# Designing a minibinder against a BrnT family toxin

The target is a BrnT family toxin from the Microgenomates group.

Target sequence: MGLSGKLVWDEWNKKHIKKHQVTVAEVEEVYNSKVITKQSYLGRTIILGRAKNGRLLTIIVSTEKQKQPYTVSARDMSKKERRYYYEQTQTHKTI

Starting binder: NPEDEEDPRAKGDDLIDSFAYLVHRSGGSPRMRRTLAALERLRRERGKIKSAAEYKRLVKRIIDEALQ

Modelled complex:
Amino acid sequence: MGLSGKLVWDEWNKKHIKKHQVTVAEVEEVYNSKVITKQSYLGRTIILGRAKNGRLLTIIVSTEKQKQPYTVSARDMSKKERRYYYEQTQTHKTI
Amino acid sequence: NPEDEEDPRAKGDDLIDSFAYLVHRSGGSPRMRRTLAALERLRRERGKIKSAAEYKRLVKRIIDEALQ
Repeated sequence: MGLSGKLVWDEWNKKHIKKHQVTVAEVEEVYNSKVITKQSYLGRTIILGRAKNGRLLTIIVSTEKQKQPYTVSARDMSKKERRYYYEQTQTHKTI
Repeated sequence: NPEDEEDPRAKGDDLIDSFAYLVHRSGGSPRMRRTLAALERLRRERGKIKSAAEYKRLVKRIIDEALQ
């Protein structure tokens, strides 16, 4: 079960995800789908999921108490993250 | 698939991004802002660091020291 609430966007995080060639729409697609979540350093939550076009994204959010989740960063999954994601979802790329 | 190459420094970069958000949200103390500038310089030169693990460890150490 993933995070609840609407993602917070501002000019800082929109500019930041552009560096990884990730769009707000792609992040929103992943956030609103079935995702794998992990807790991370500095109280962050890592979200692993698939956009509608199949792109596999890692999304880092801040989930501070009493506040809607803020998108800190978003990027393509690393190889290790993709392996973990496939293992957790029982989804195989090629066998 | 050659296009599945791992970005070995991604985890270290994630730590810098997380710290940058803390600075952004709070306005950051002068120490935090200086620390962020140093981390961004380290990111630009991360290919010179011996390994991805060393890069991540160094980034984490710098952040931990700044937050003490």

All structures and binding outcomes here come from computation, and none has been measured.

## Along the binder's first helix

Q: What happens on changing binder arginine 25 to threonine?

A: Predicted affinity decreases. Arg25 lies against the target's Glu64 and Lys67, forming a salt bridge with the glutamate. Threonine is short and uncharged, so losing that bridge is a plausible cause, although the candidate yields no reliable pose to inspect.

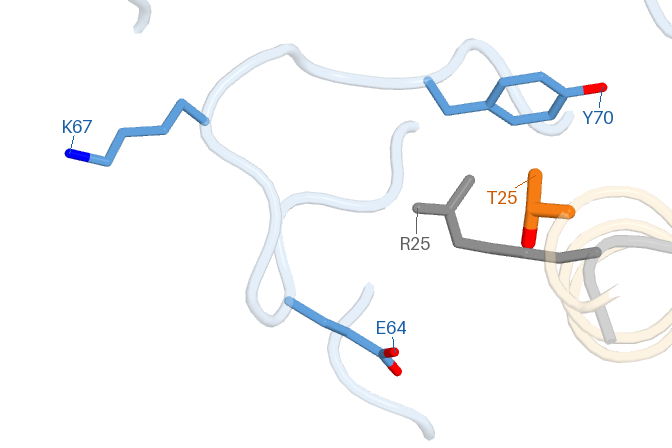
Arginine 25 to threonine, with the old side chain gray, the new one orange, and target Glu64, Lys67 and Tyr70 blue. The close-ups each come from a single predicted structure, whose polar contacts are dashed; the discussion ignores those that don't recur across predictions.

Q: How does binder glutamate 6 to tryptophan fare?

A: The edit is predicted to be tolerated, with no gain. Glu6 rests against the target's Ser78 and Lys79, whereas tryptophan only grazes them. The large ring apparently finds nowhere to bury itself on this polar patch.

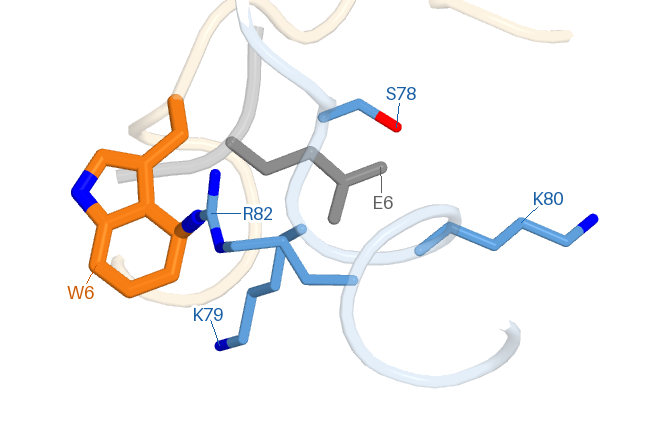
Glutamate 6 to tryptophan, near target Ser78, Lys79 and Lys80.

Q: What does binder serine 18 to leucine do?

A: The candidate ranks about level with the incumbent, the best design so far. Ser18 contacts the target's Arg44, and leucine keeps that contact while reaching target Leu42. Binder His24 also gains a hydrogen bond to target Asp10, but these additions bring no net benefit.

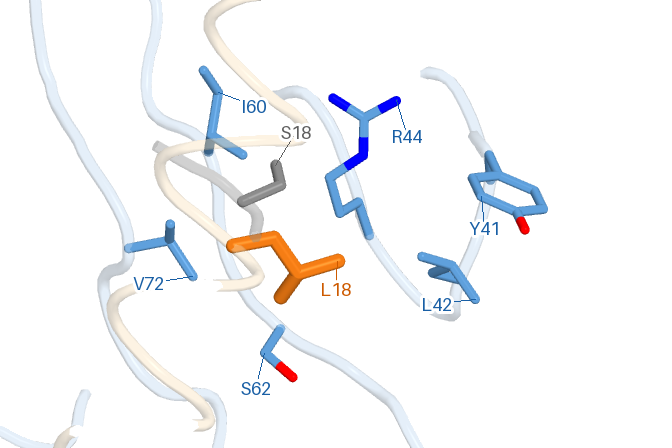
Serine 18 to leucine, near target Leu42, Arg44 and Ile60.

Q: And binder serine 18 to glutamine?

A: Predicted affinity is essentially unchanged. Glutamine trades serine's contact with target Arg44 for one with target Ile60. Since both polar and hydrophobic replacements fit, the position seems permissive, and Ser18 stays.

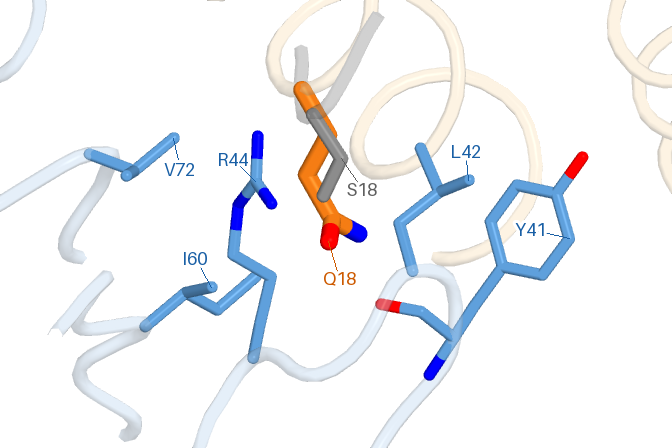
Serine 18 to glutamine, near target Arg44, Ile60 and Val72.

## Around the target's Trp12

Q: What follows from changing binder alanine 20 to leucine?

A: This is predicted to destabilize the complex. Ala20 sets its methyl group against the target's Trp12, while the leucine candidate cannot be placed with confidence. There may be too little room beside the ring for a side chain that large.

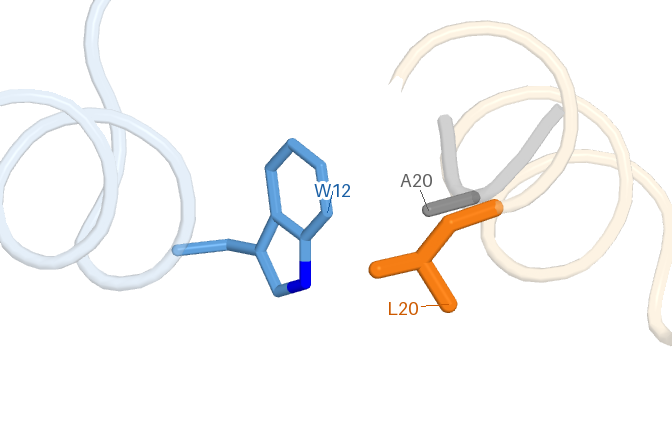
Alanine 20 to leucine, beside target Trp12.

Q: What about binder tyrosine 21 to phenylalanine with arginine 25 to leucine?

A: The pair ranks worse, and its pose is uncertain. In the incumbent, Tyr21 nestles among the target's Trp12, Ser62, Tyr70 and Val72, while Arg25 pairs with target Glu64. The edits remove a hydroxyl and a positive charge. Losing the salt bridge would fit the Thr25 result, but phenylalanine's own effect is unknown.

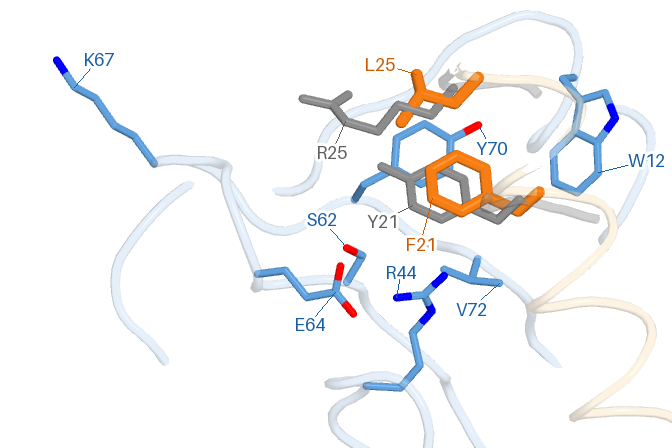
Tyrosine 21 to phenylalanine and arginine 25 to leucine, near target Trp12, Glu64, Tyr70 and Val72.

Q: How do binder aspartate 4 to glutamate and alanine 20 to threonine perform together?

A: They are predicted to be tolerated, and the incumbent stays. Position 4 loses a backbone hydrogen bond to target Arg82, and binder residues 20, 21 and 24 all lose contact with target Trp12. A new backbone hydrogen bond between binder Lys60 and target Tyr41 may compensate, though the contacts do not clearly explain the even result.

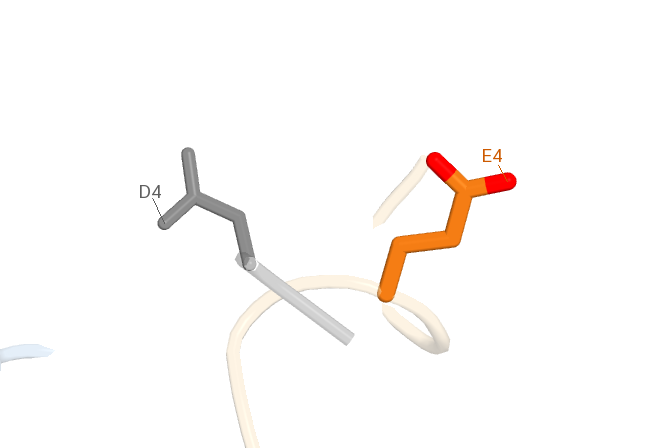
Aspartate 4 to glutamate, with the old binder superimposed on the new pose and no target residue near enough to draw.

Q: What comes of binder leucine 15 to methionine with histidine 24 to tyrosine?

A: Predicted affinity increases, and this candidate becomes the incumbent. Methionine preserves leucine's hydrophobic contact with target Tyr41. Tyr24 keeps histidine's contact with target Trp12, and also lies against target Asp10 and hydrogen-bonds to it. An aromatic ring tipped with a hydroxyl suits a tryptophan beside a carboxylate, but neither edit is tested alone, so the credit belongs to the pair.

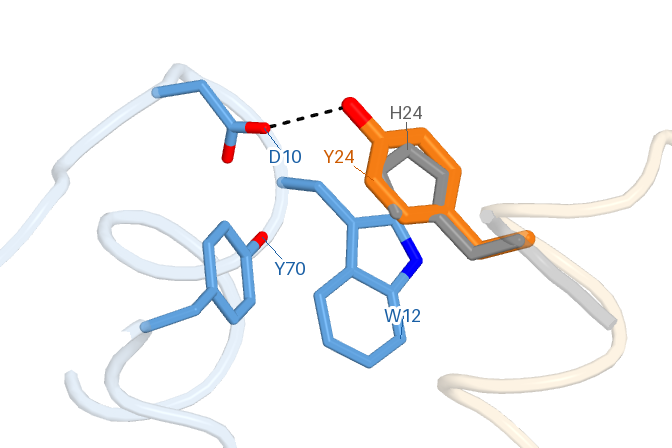
Histidine 24 to tyrosine, near target Asp10, Trp12 and Tyr70.

## The target's strands and their neighbors

Q: What is the effect of binder glutamate 3 to glutamine with aspartate 14 to arginine?

A: The combination is predicted to be damaging. Position 3 loses a faint contact with target Lys80. Asp14 touches target Ile60 and forms a salt bridge with target Arg75, despite the like charge of target Glu81 nearby. Arg14 still touches Ile60 but pairs with Glu81 instead. The pose shifts and binder Lys60 leaves target Tyr41, suggesting that the new bridge is an imperfect substitute.

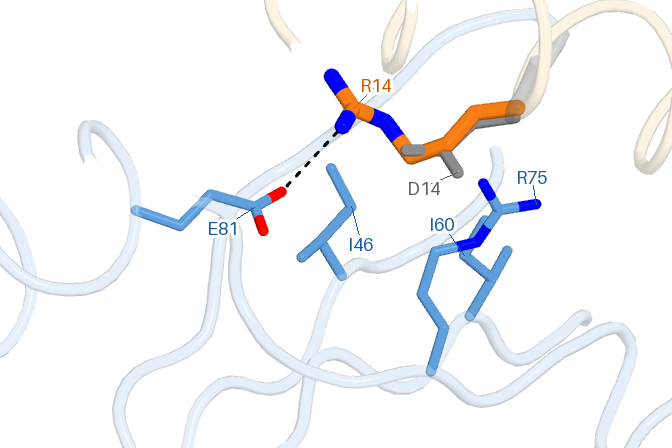
Aspartate 14 to arginine, near target Ile60, Arg75 and Glu81.

Q: How does binder glutamate 5 to serine with isoleucine 63 to methionine compare?

A: It ranks far worse and gives no dependable pose. Glu5 only brushes the target's Lys80 and Tyr84, whereas Ile63, on the third helix, sits against target Tyr41. Flexible methionine may support that ring less well than branched isoleucine, though losing the negative charge at position 5 could also matter.

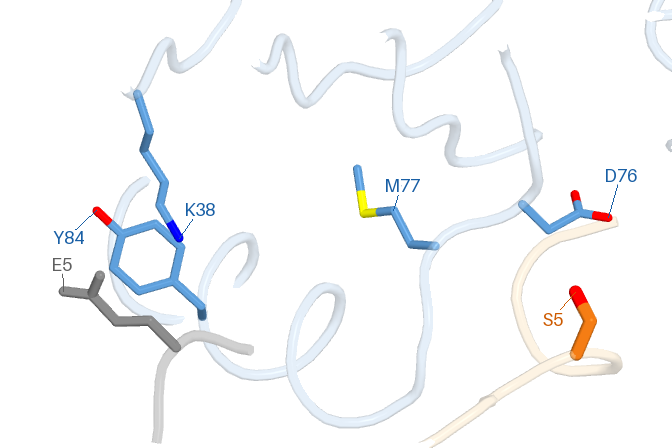
Glutamate 5 to serine, with the candidate overlaid on the incumbent's pose near target Lys38, Asp76, Met77 and Tyr84.

Q: What happens with binder leucine 22 to isoleucine?

A: Predicted affinity holds about steady. Both side chains only skim the target's Leu42 and Arg44, so rearranging the branching at this fringe position probably matters little. Binder Tyr21 loses a contact with target Arg44 at no evident cost, and the incumbent stays.

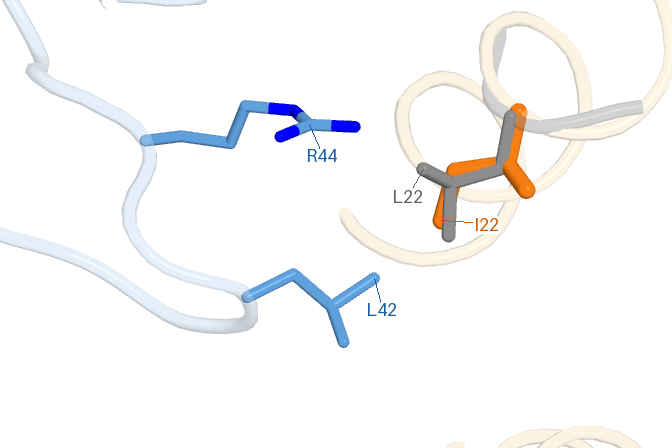
Leucine 22 to isoleucine, beside target Leu42 and Arg44.

Q: What about binder tyrosine 21 to glycine?

A: This edit is predicted to destabilize the complex severely. The incumbent's Tyr21 fills the space among the target's Trp12, Arg44, Ser62, Tyr70 and Val72, while the glycine candidate has no trustworthy pose. Removing the ring probably empties that pocket, and glycine's flexibility may also weaken the helix.

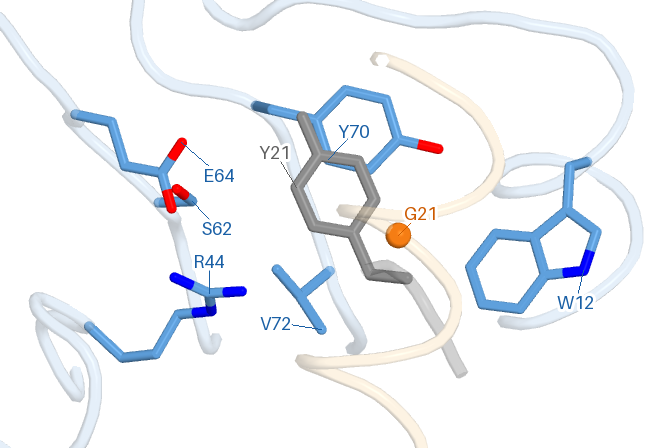
Tyrosine 21 to glycine, among target Trp12, Arg44, Ser62, Tyr70 and Val72.

## Around the target's Tyr41 and Arg75

Q: What does binder lysine 60 to asparagine do?

A: Predicted affinity decreases sharply, and the pose becomes uncertain. Lys60 lies against the target's Tyr41, where its chain of methylene groups can cover part of the ring. Asparagine is shorter and less suited to helices, and either property could explain the loss.

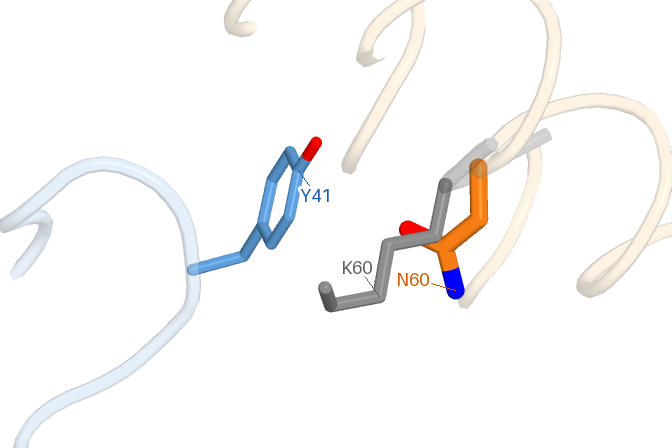
Lysine 60 to asparagine, beside target Tyr41.

Q: How do binder lysine 11 to arginine and isoleucine 63 to threonine fare?

A: Together they are predicted to be highly damaging. Lys11 only grazes the target's Ser40 and Ile46, whereas Arg11 hydrogen-bonds to Ser40. Thr63 replaces isoleucine's packing against target Tyr41 with a hydrogen bond, and binder Lys60 loses that ring too. The new polar bonds may be poor compensation for the lost nonpolar cover.

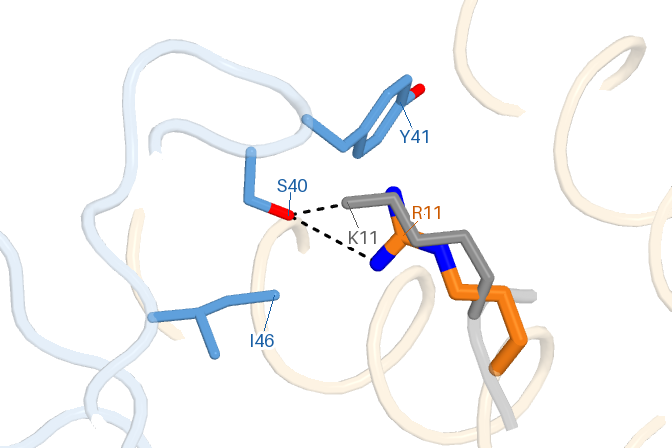
Lysine 11 to arginine, near target Ser40, Tyr41 and Ile46.

Q: What results from binder aspartate 14 to glutamate with lysine 60 to glutamate?

A: The candidate ranks much worse, with no reliable pose. Position 14 keeps its charge but grows longer, which could misalign its salt bridge with target Arg75. Position 60 reverses its charge beside target Tyr41. This comparison cannot separate the two effects.

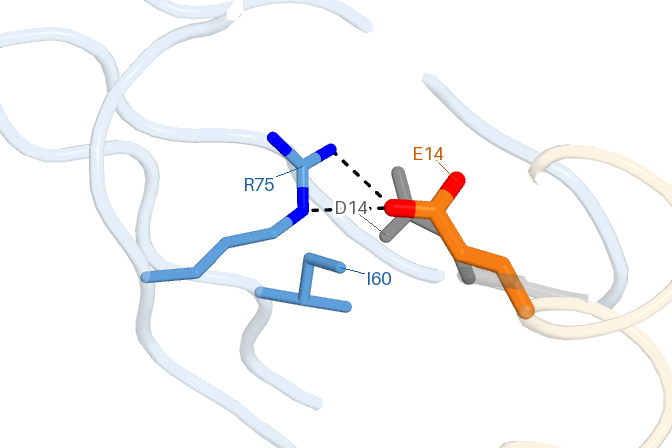
Aspartate 14 to glutamate, beside target Ile60 and Arg75.

## The interface and its surroundings

Q: What happens on changing binder glutamate 65 to arginine?

A: The edit is predicted to be advantageous and joins the incumbent. Neither side chain makes lasting contact with the target. Elsewhere, binder Glu3 gains contact with target Lys79 and a salt bridge to target Arg83, and binder Glu6 settles against target Ser78. The effect is presumably indirect, perhaps through the binder's internal charge balance.

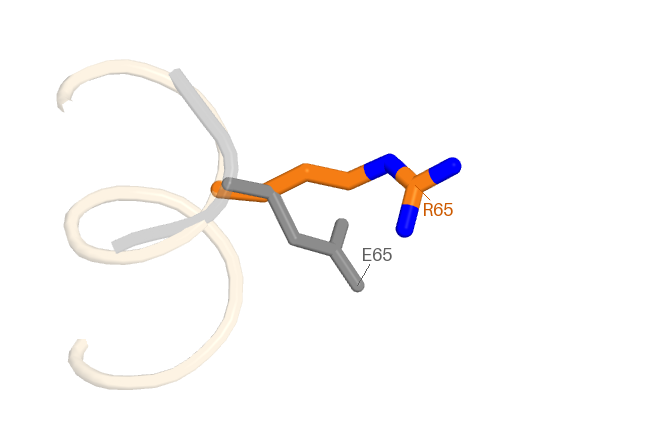
Glutamate 65 to arginine, with no target residue close enough to show.

Q: And binder proline 8 to alanine?

A: This is predicted to stabilize the complex, giving a new incumbent. Neither residue touches the target consistently, but binder Ala10 now meets target Arg75, and binder Asp17 meets target Ser73. Alanine supplies the backbone hydrogen-bond donor that proline lacks, which may help the first helix seat itself.

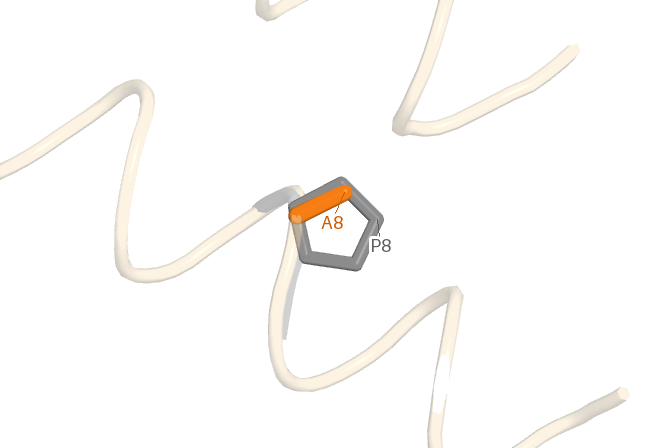
Proline 8 to alanine, with no target residue within drawing range.

Q: What comes of binder aspartate 14 to tryptophan with serine 18 to glycine?

A: Predicted affinity decreases. Trp14 keeps the contact with target Ile60 and adds target Ile46, but gives up the salt bridge to target Arg75, which binder Ala10 also leaves. Gly18 retains serine's backbone hydrogen bond to target Arg44. The missing bridge is a likely cause, although glycine could also loosen the helix.

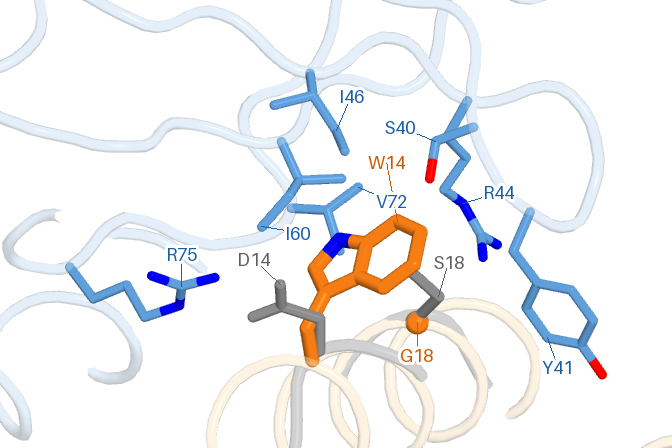
Aspartate 14 to tryptophan and serine 18 to glycine, near target Arg44, Ile46, Ile60 and Arg75.

Q: How does binder lysine 60 to glutamate fare alone?

A: It is predicted to be tolerated, with no gain, so Lys60 stays. Glutamate lies against target Tyr41 as lysine does, suggesting that reach or helix preference matters more here than charge. This points toward Glu14 as the problem in the earlier pairing, though the incumbent has changed since then.

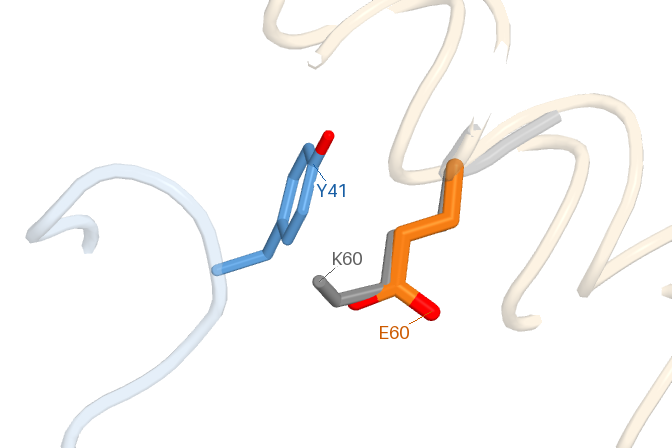
Lysine 60 to glutamate, beside target Tyr41.

## What this target wants from a binder

The best design ranks far better than the start and has a confidently predicted interface. It carries leucine 15 to methionine, histidine 24 to tyrosine, glutamate 65 to arginine and proline 8 to alanine.

Final binder: NPEDEEDARAKGDDMIDSFAYLVYRSGGSPRMRRTLAALERLRRERGKIKSAAEYKRLVKRIIDRALQ

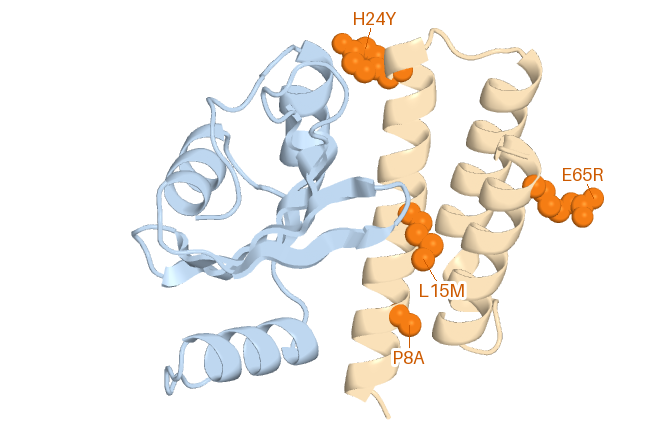
The final complex, with the target pale blue, the binder pale orange and the edited side chains as orange spheres.

Around the target's Trp12, the predictions favor a small residue at binder position 20 and tyrosine at 21, filling the pocket toward target Tyr70 and Val72. Binder Tyr24, adopted together with Met15, reaches target Asp10. At target Tyr41, they favor nonpolar cover from binder Met15, Ile63 and a long side chain at 60, with binder Asp64 supplying a hydrogen bond.

The favored charge pairs are binder Asp14 with target Arg75 and binder Arg25 with target Glu64. In the final model, binder Glu3, Asp4 and Asp17 also pair with target Arg83, Lys80 and Lys19, respectively. Away from the contacts, alanine at binder position 8 and arginine at 65 are preferred, while 6, 18 and 22 allow some variation.

The predictions argue against leucine at binder position 20, glycine at 21, asparagine at 60 and uncharged replacements at 25. Replacing binder Asp14 or Ile63 also looks risky, although those positions are only ever edited alongside another.